# Mutating a minibinder against an archaeal PCNA

The target was the proliferating cell nuclear antigen (PCNA) N-terminal domain-containing protein from Caldiarchaeum subterraneum.

Target sequence: MNGFEPVIADVRLSTETLLSTLRMFERDFDYVMFSFKDGVLSISSKLEYEEKSLERSLKVSGRGKVDKQYFGLHYLLKYLKSIDRMGIKGIRLLFSEGPQEFSKDPQKNSPRPIIIEGRIRDMEITLYQAPRIE

Starting minibinder: SLVARVVERMDELIDGKVVIKLGANSIIVTVYMSKDPEKRKEVERLTYKLLYLIGPGDIPNVTIEFRS

Folding the sequences together gives this model.
């Protein structure tokens, strides 16, 4: 079914930093957009109807580059809370190349899922989160 | 804590990785470990317990697969 596309960015940060940042969006927004360039992970969202927007930038370790990848906030927060409850303190975010053309059908536009990797003791945990189409 | 004990016990039994794929209505857990029916049965029990403890409580469809 869906194959694993090449990873275009590999970003490392603490579970707590990402979770606390995403919680700032939880009240007013239902999605976030990620961008990554030159060691800066940018997280943003907007609510066009009320002309609200929010952006946060995090200095993180990483490789590669990402421009404008969208993910639903509800499940992202849910999964990060679970990762935090497991005691996983550091995570990797792996971004994949998206589709070449935009379509209004979400199934045709879905880039590859964001992959969240963590380790607790000798277990490696990998979570796959499907992207949201803007 | 209960979550920490469950994770510790799973770590003792699993000699590979755990992959969790999350969909809107389903969770698929793939556990990489040796073929041992008793150990795999216990890991299955612990995985359900873990998901209950860390999830929101209404996880609709869970599938656990083992690979070696």
């Amino acid at each position: 079914m869906n194959g694993f596309e090449p990873v275009i960015a590999d970003v490392r940060l603490s579970t707590e930093t990402l979770l606390s940042t995403l919680r700032m969006f939880e009240r007013d927004f239902d999605y976030v957009m990620f961008s990554f360039k030159d060691g800066v992970l940018s997280i943003s969202s907007k609510l066009e109807y009320e002309e609200k927007s929010l952006e946060r930038s995090l200095k993180v370790s990483g490789r590669g580059k990402v421009d404008k990848q969208y993910f639903g906030l509800h499940y992202l927060l849910k999964y990060l809370k679970s990762i935090d409850r497991m005691g996983i303190k550091g995570i990797r975010l792996l971004f994949s190349e998206g589709p070449q053309e935009f379509s209004k059908d979400p199934q045709k536009n879905s880039p590859r899922p964001i992959i969240i990797e963590g380790r607790i003791r000798d277990m490696e945990i990998t979570l796959y989160q499907a992207p949201r189409i803007e | 804590s209960l979550v920490a004990r469950v994770v510790e016990r799973m770590d003792e039994l699993i000699d590979g990785k755990v992959v969790i794929k999350l969909g809107a209505n389903s969770i698929i857990v793939t556990v990489y470990m040796s073929k041992d029916p008793e150990k795999r049965k216990e890991v299955e029990r612990l995985t359900y317990k873990l998901l209950y403890l860390i999830g929101p409580g209404d996880i609709p469809n869970v599938t656990i697969e083992f690979r070696s």

All structures and mutation effects described here were inferred from computational predictions, not measured.

## The binder's first helix, first strand and nearby loops

The first design carried p.Gly23Arg/p.Ala24Phe, in a binder loop where Gly23 had no lasting contact and Ala24 only grazed the target's Tyr75. With the starting sequence as the reference, the pair kept predicted affinity about at baseline. Neither new side chain found a steady partner, and the binder's Asp11 lost its hydrogen bond to PCNA's Met123 backbone. Neither mutation was kept.

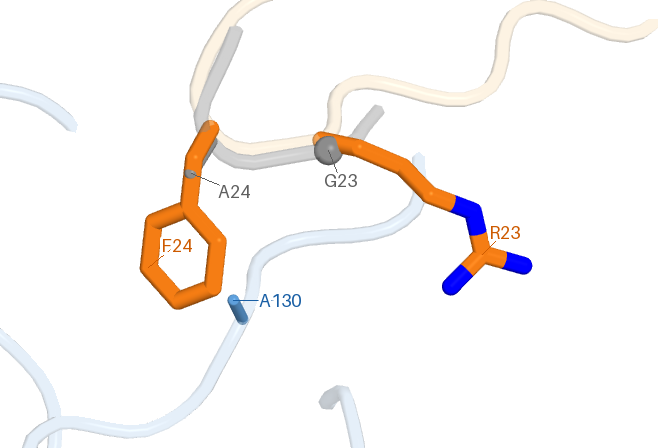
The p.Gly23Arg/p.Ala24Phe sites near the target's Ala130, with old side chains in gray (overlaid on the new pose), new ones in orange and target residues in blue. The close-ups each come from a single predicted structure, whose polar contacts are dashed; the description keeps to bonds found in a majority of the models.

In the first helix, p.Met10Tyr/p.Asp11Ala replaced a methionine that brushed PCNA's Met123 and an aspartate that lay against its Arg121 and Met123, hydrogen-bonding to the backbone of Asp122 and Met123. The change made predicted binding stronger, and this design became the reference. Tyr10 and Ala11 both rested on Met123. Better nonpolar packing, or removing a negative charge beside Asp122, may have outweighed the lost hydrogen bonds.

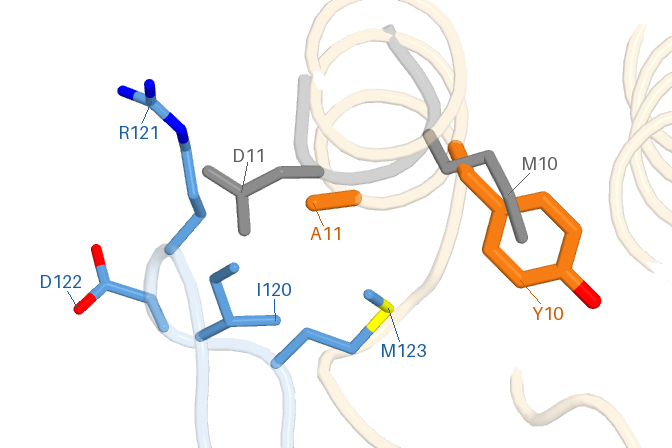
A close-up of p.Met10Tyr/p.Asp11Ala with target residues Ile120 to Met123.

Next, p.Ile14Val/p.Lys17Tyr altered a loop isoleucine seated on the target's Met123 and a strand lysine that skimmed its Glu124. Here's what that did in the model: it lowered affinity. Val14 made no stable contact, Tyr17 only brushed Asp122 and Glu124, and the binder's Gly16 lost its backbone bond to Glu124. Valine may have been too short to reach Met123.

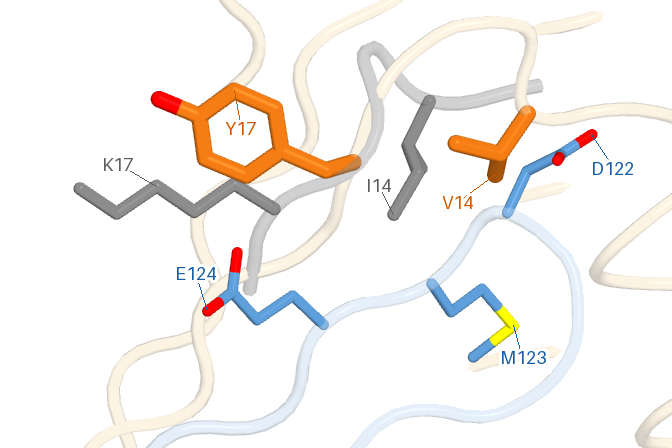
The p.Ile14Val/p.Lys17Tyr sites beside the target's Asp122, Met123 and Glu124.

The p.Val7Tyr/p.Ala11Ile/p.Ile20Thr design changed residues that leaned on PCNA's Ile120, Met123 and Leu127, respectively; Ile20 also paired its backbone with Thr126 and Tyr128. Modelling suggested this binder might well hold the target far less avidly. No reliable pose emerged, so crowding at the helix and a loss of nonpolar surface on the strand were only possible explanations.

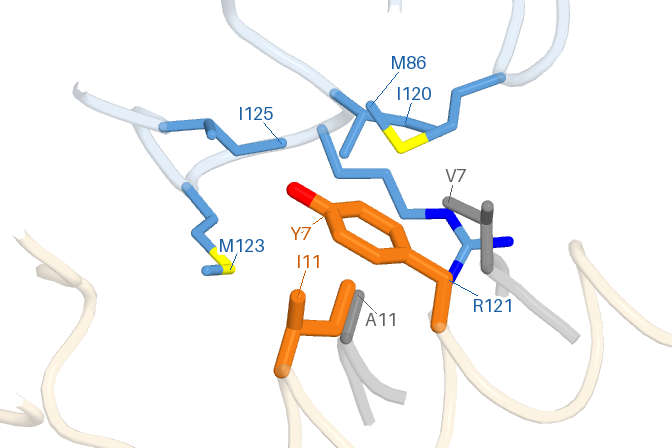
The p.Val7Tyr/p.Ala11Ile sites with the target's Met86, Ile120, Arg121, Met123 and Ile125.

With p.Glu8Ala/p.Ile14Met, the binder gave up a glutamate that lightly touched the target's Arg121 and the isoleucine on its Met123. Predicted affinity declined from the reference. The pose shifted: Ala8 still grazed Arg121, but Met14 merely skimmed Asp122, and the binder's Gly16 again lost its bond to Glu124. New packing by binder residues Val3, Val7 and Ile54 apparently did not compensate.

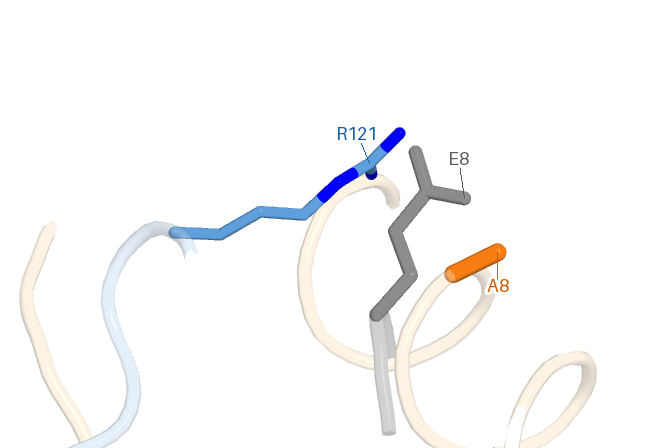
The p.Glu8Ala site next to the target's Arg121.

On the strand, p.Ile20Glu/p.Lys21Ala replaced side chains lying on PCNA's Leu127 and Tyr128, respectively. The computed binding verdict was strongly unfavorable. The binder could not be placed with confidence. Burying a charge beside leucine is costly, which may explain the result, although trimming Lys21 could also have mattered.

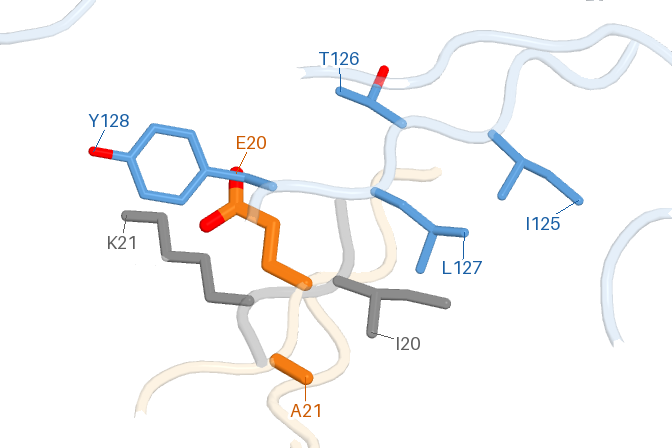
The p.Ile20Glu/p.Lys21Ala variant overlaid on the reference pose, with target residues Ile125 to Tyr128.

Two loop residues changed in p.Ile14Met/p.Ala24Tyr: Ile14, which sat on the target's Met123, and Ala24, which just reached its Ile133 and Glu134. Relative to the reference, the pair lowered predicted affinity. Neither replacement held a contact, and the binder's Ile54 moved its packing from PCNA's Arg85 to Ser82. Losing the contact between Ile14 and Met123 was again a plausible cause, though never tested alone.

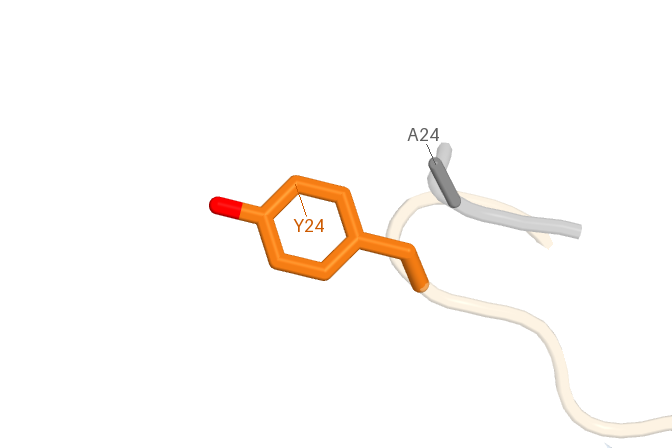
The p.Ala24Tyr site, with the old binder overlaid on the new pose.

The p.Val18His/p.Ile20Leu design altered two strand residues whose backbones paired with PCNA's Glu124, Thr126 and Tyr128, while their side chains met its Met123 and Leu127. It made modelled binding much weaker. No trustworthy pose was found. Valine and isoleucine branch at the beta carbon, which favors extended strands, but histidine's polarity beside Met123 was another possible culprit.

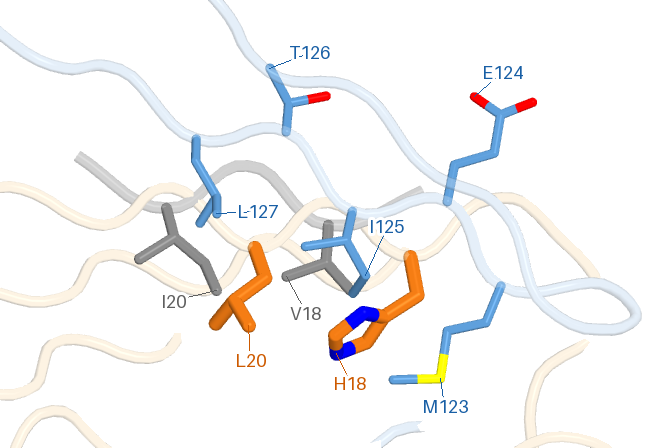
A view of p.Val18His/p.Ile20Leu along target residues Met123 to Leu127.

Further along came p.Leu22Phe/p.Ala24Leu. Leu22 nestled against the target's Tyr79 and Leu127 and bonded to the backbone of Tyr128 and Ala130, while Ala24 grazed the target's C terminus. Here's what the pair did to predicted affinity: it left it essentially unchanged. Phe22 preserved leucine's contacts and Leu24 only brushed PCNA's Arg132, suggesting room for bulk but little reward. The reference stayed as it was.

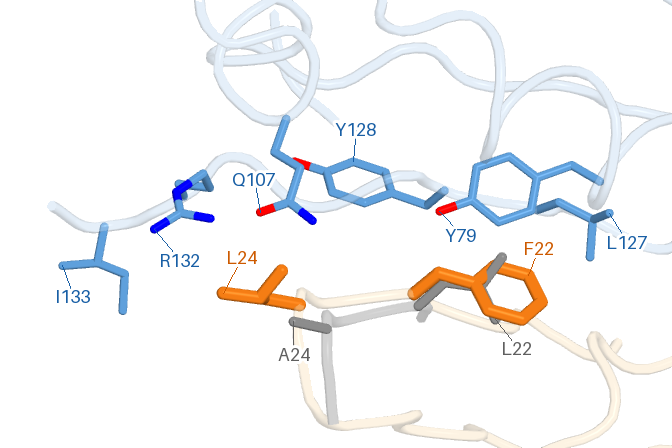
The p.Leu22Phe/p.Ala24Leu sites with target residues including Tyr79, Leu127, Tyr128 and Arg132.

## The two helices and the strand beside them

The p.Tyr10Arg/p.Ala11Glu/p.Ile54Trp design replaced two first-helix residues on PCNA's Met123, plus a second-helix isoleucine that lay against its Arg85 and Met86 and made a backbone hydrogen bond to Ser82. This binder was expected to bind far less avidly. Its placement was uncertain. Charges around Met123, an acid restored near PCNA's Asp122 and an oversized tryptophan were all plausible liabilities.

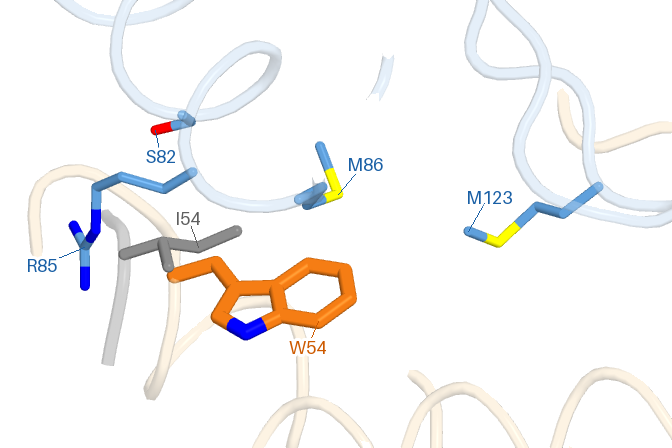
The p.Ile54Trp site among the target's Ser82, Arg85, Met86 and Met123.

In p.Glu8Lys/p.Val18Leu, the outgoing glutamate skimmed the target's Arg121 and the valine rested on its Met123. Computed affinity showed no real departure from the reference, so neither was kept. Lys8 lay against Arg121 despite their like charges, while Leu18 retained its backbone bonds and packed on PCNA's Ile125 instead. Intact strand pairing may have made the swap tolerable.

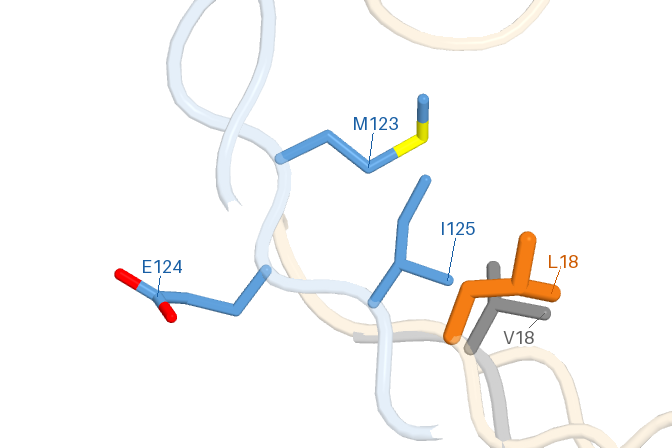
The p.Val18Leu site beside the target's Met123, Glu124 and Ile125.

The p.Val3Arg/p.Lys17His pair changed residues with only glancing contacts, to PCNA's Arg85 and Glu124, respectively. The verdict on predicted binding was heavily unfavorable. There was no dependable pose, and such light contacts did not explain so large a drop. Repulsion between the new arginine and Arg85 was one possibility.

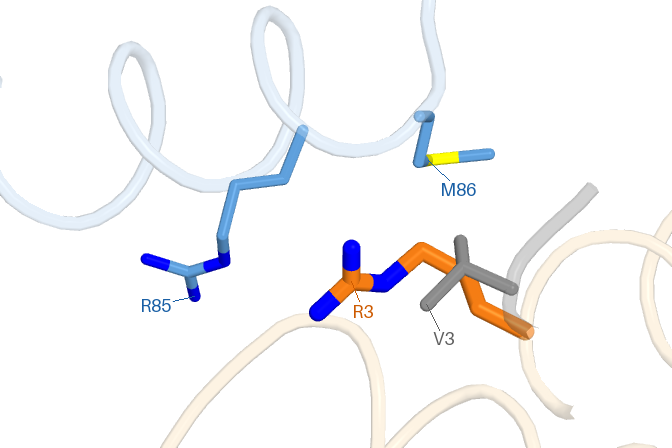
The p.Val3Arg site near the target's Arg85 and Met86.

Then p.Gly23Ser/p.Ile54Glu replaced a glycine that grazed the target's Ile133 and the isoleucine on its Arg85 and Met86. Against the reference, it reduced predicted affinity. Ser23 hardly touched PCNA's Ala130. Glu54 gained a hydrogen bond to Ser82 and a salt bridge to Arg85 but no longer met Met86, so the polar gains may not have repaid the lost nonpolar packing.

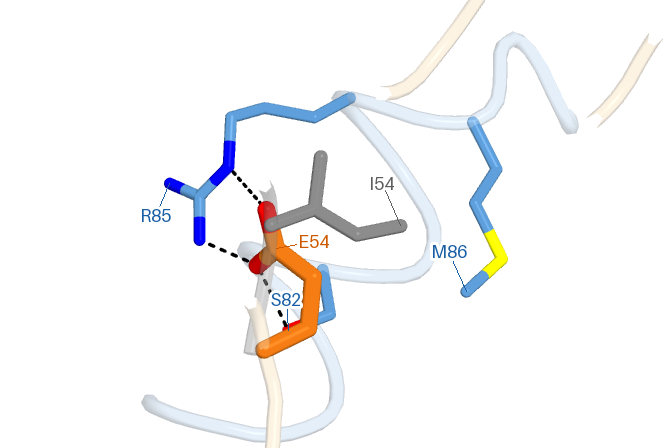
The p.Ile54Glu site facing the target's Ser82, Arg85 and Met86.

The p.Tyr10Ile/p.Ile54Val design shrank both the side chain on PCNA's Met123 and the one spanning its Arg85 and Met86. This made computed binding weaker. Ile10 still reached Met123 and Val54 kept Met86, but packing on Arg85 disappeared, the pose moved, and the binder's Val18 lost a backbone bond to PCNA's Thr126. The larger side chains may have helped hold the strand in place.

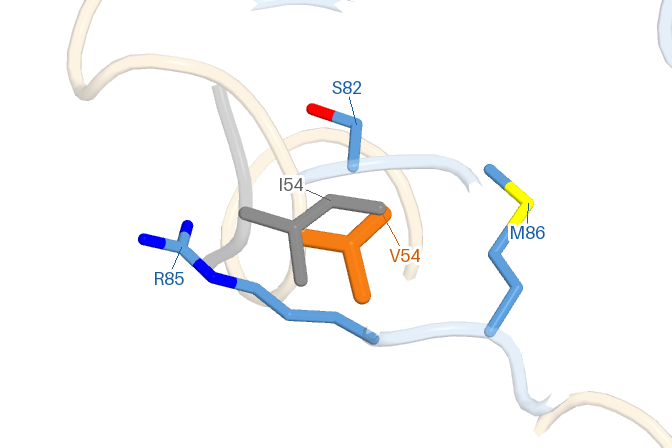
A close-up of p.Ile54Val with the target's Ser82, Arg85 and Met86.

## Around the target's strand and neighboring helix

In p.Val19Ile/p.Leu22Val/p.Pro56Leu, the outgoing Val19 brushed the target's Thr126, Leu22 sat on its Tyr79 and Leu127, and the loop residue Pro56 leaned on its Lys78. Here's what the trio did: it raised predicted affinity greatly, and the design became the reference.

The binder's strand slid two residues along the target's. Val22 now bonded to the backbone of Thr126 and Tyr128 and added Ile125 to its packing partners. Leu56 reached both Lys78 and Ser82, while Ile19 only grazed Glu124. Elsewhere in the binder, Lys17 formed a salt bridge with Glu124, Val7 traded Ile120 for Arg121 and Met123, and Ala11 and Ile14 left Met123. The new alignment probably fitted better, but no single mutation could be credited.

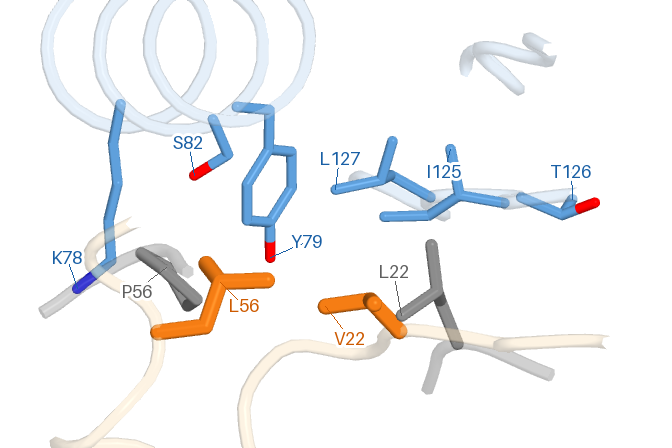
The p.Leu22Val/p.Pro56Leu sites, old binder overlaid on the new pose, with the target's Lys78, Tyr79, Ser82 and Ile125 to Leu127.

Back in the first helix, p.Val7Ile/p.Ala11Leu enlarged a valine resting on PCNA's Arg121 and Met123 and an alanine that scarcely reached its Arg121 and Asp122. The model suggested this binder might well bind more avidly, and both mutations joined the reference. Ile7 bridged the target's Met86 and Met123, and Leu11 settled against Arg121 and Asp122. The binder's Lys17 exchanged its salt bridge for packing on Asp122, and its Ile20 gained Met123. The added bulk likely filled space available in the shifted pose.

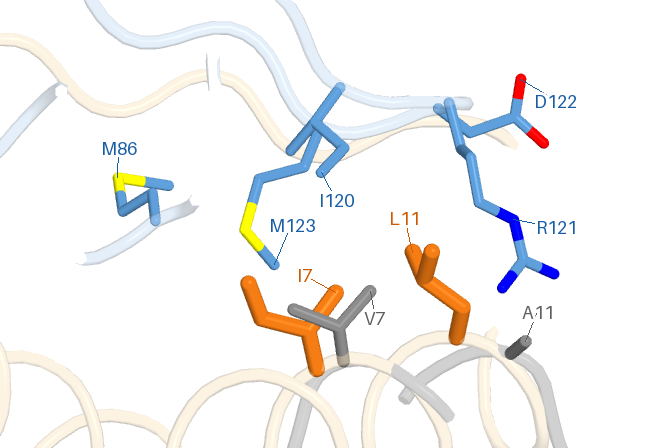
The p.Val7Ile/p.Ala11Leu sites with the target's Met86 and Ile120 to Met123.

The p.Glu8Gln/p.Tyr10Phe/p.Ile54Asn design replaced a glutamate now salt-bridged to the target's Arg121, the tyrosine on its Met123, and the isoleucine against its Ser82, Arg85 and Met86. Predicted affinity declined steeply from the reference. No convincing pose remained. A polar residue at binder position 54 was a reasonable suspect, though losing the charge or the tyrosine hydroxyl could have contributed.

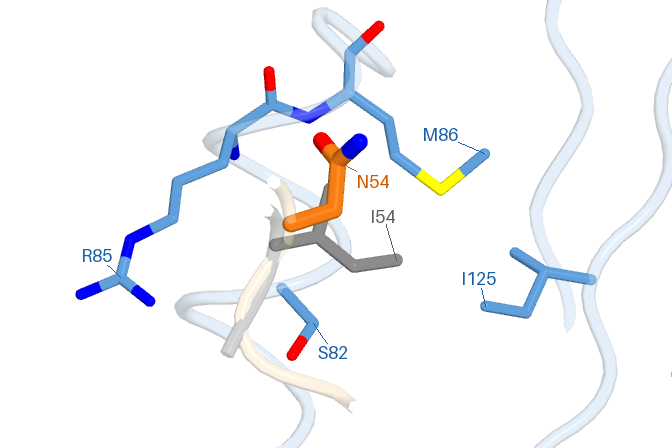
The p.Ile54Asn site overlaid on the reference pose, with the target's Ser82, Arg85, Met86 and Ile125.

In p.Ile19Asn/p.Gly23Lys/p.Ile28Leu, the original Ile19 skimmed PCNA's Glu124, Gly23 brushed its Tyr79 and Tyr128, and Ile28, on the binder's second strand, had no persistent target contact. The modelled binding verdict was neutral, and the reference stood. Asn19 still grazed Glu124, Lys23 lay on Tyr128, and Leu28 stayed out of contact, suggesting that these positions were peripheral.

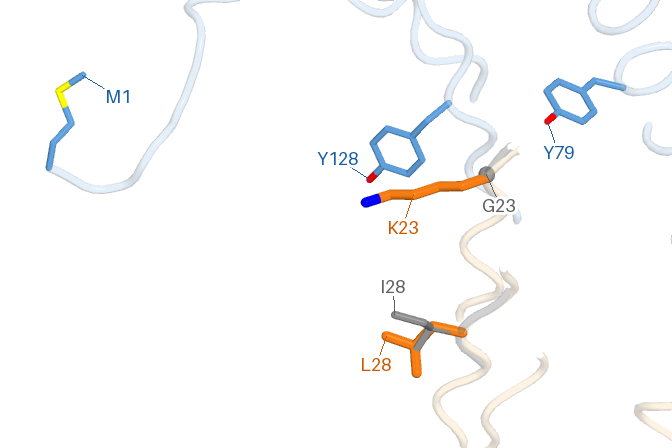
The p.Gly23Lys/p.Ile28Leu sites with the target's Met1, Tyr79 and Tyr128.

## The interface as a whole

The best design carried p.Val7Ile/p.Met10Tyr/p.Asp11Leu/p.Val19Ile/p.Leu22Val/p.Pro56Leu. It had a confidently modelled interface and was predicted to bind far better than the start.

Its sequence: SLVARVIERYLELIDGKVIIKVGANSIIVTVYMSKDPEKRKEVERLTYKLLYLIGLGDIPNVTIEFRS

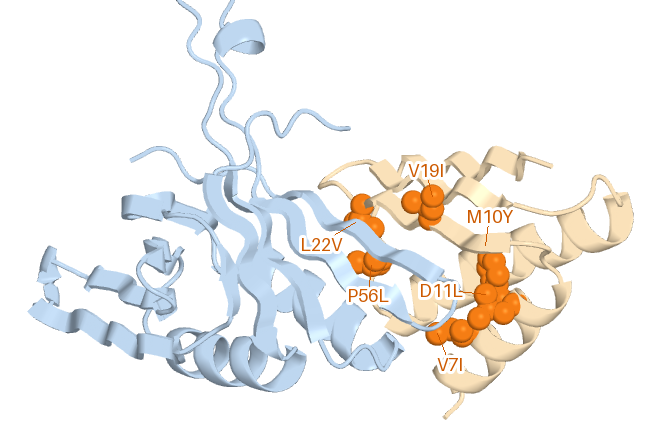
The final complex, with the target in pale blue, the binder in pale orange and side chains that differ from the start as orange spheres.

The predictions favored a binder strand paired backbone to backbone with the target from Asp122 to Tyr128. The binder's Val18, Ile20 and Val22 made those bonds while covering PCNA's Met123, Ile125, Leu127 and Tyr79 with nonpolar side chains. Positions 18 and 22 tolerated other hydrophobic residues in the earlier pose, whereas every design that replaced Ile20 fared far worse, always alongside other mutations.

Around that strand, they favored hydrophobic cover for the target's Met86 and Met123, supplied by the binder's Ile7, Tyr10, Leu50 and Ile54. Binder leucines at 11 and 56 extended the packing to PCNA's Arg121 and Lys78, which also formed salt bridges with the binder's Glu8 and Asp58, respectively.

Because mutations came in groups, the warnings are tentative. The predictions argued against an acid at binder position 11, an arginine at 3, polar side chains at 18 or 20, and replacing Ile14 while it sat on the target's Met123. At position 54, they preferred designs with isoleucine to every smaller, bulkier or more polar alternative tried.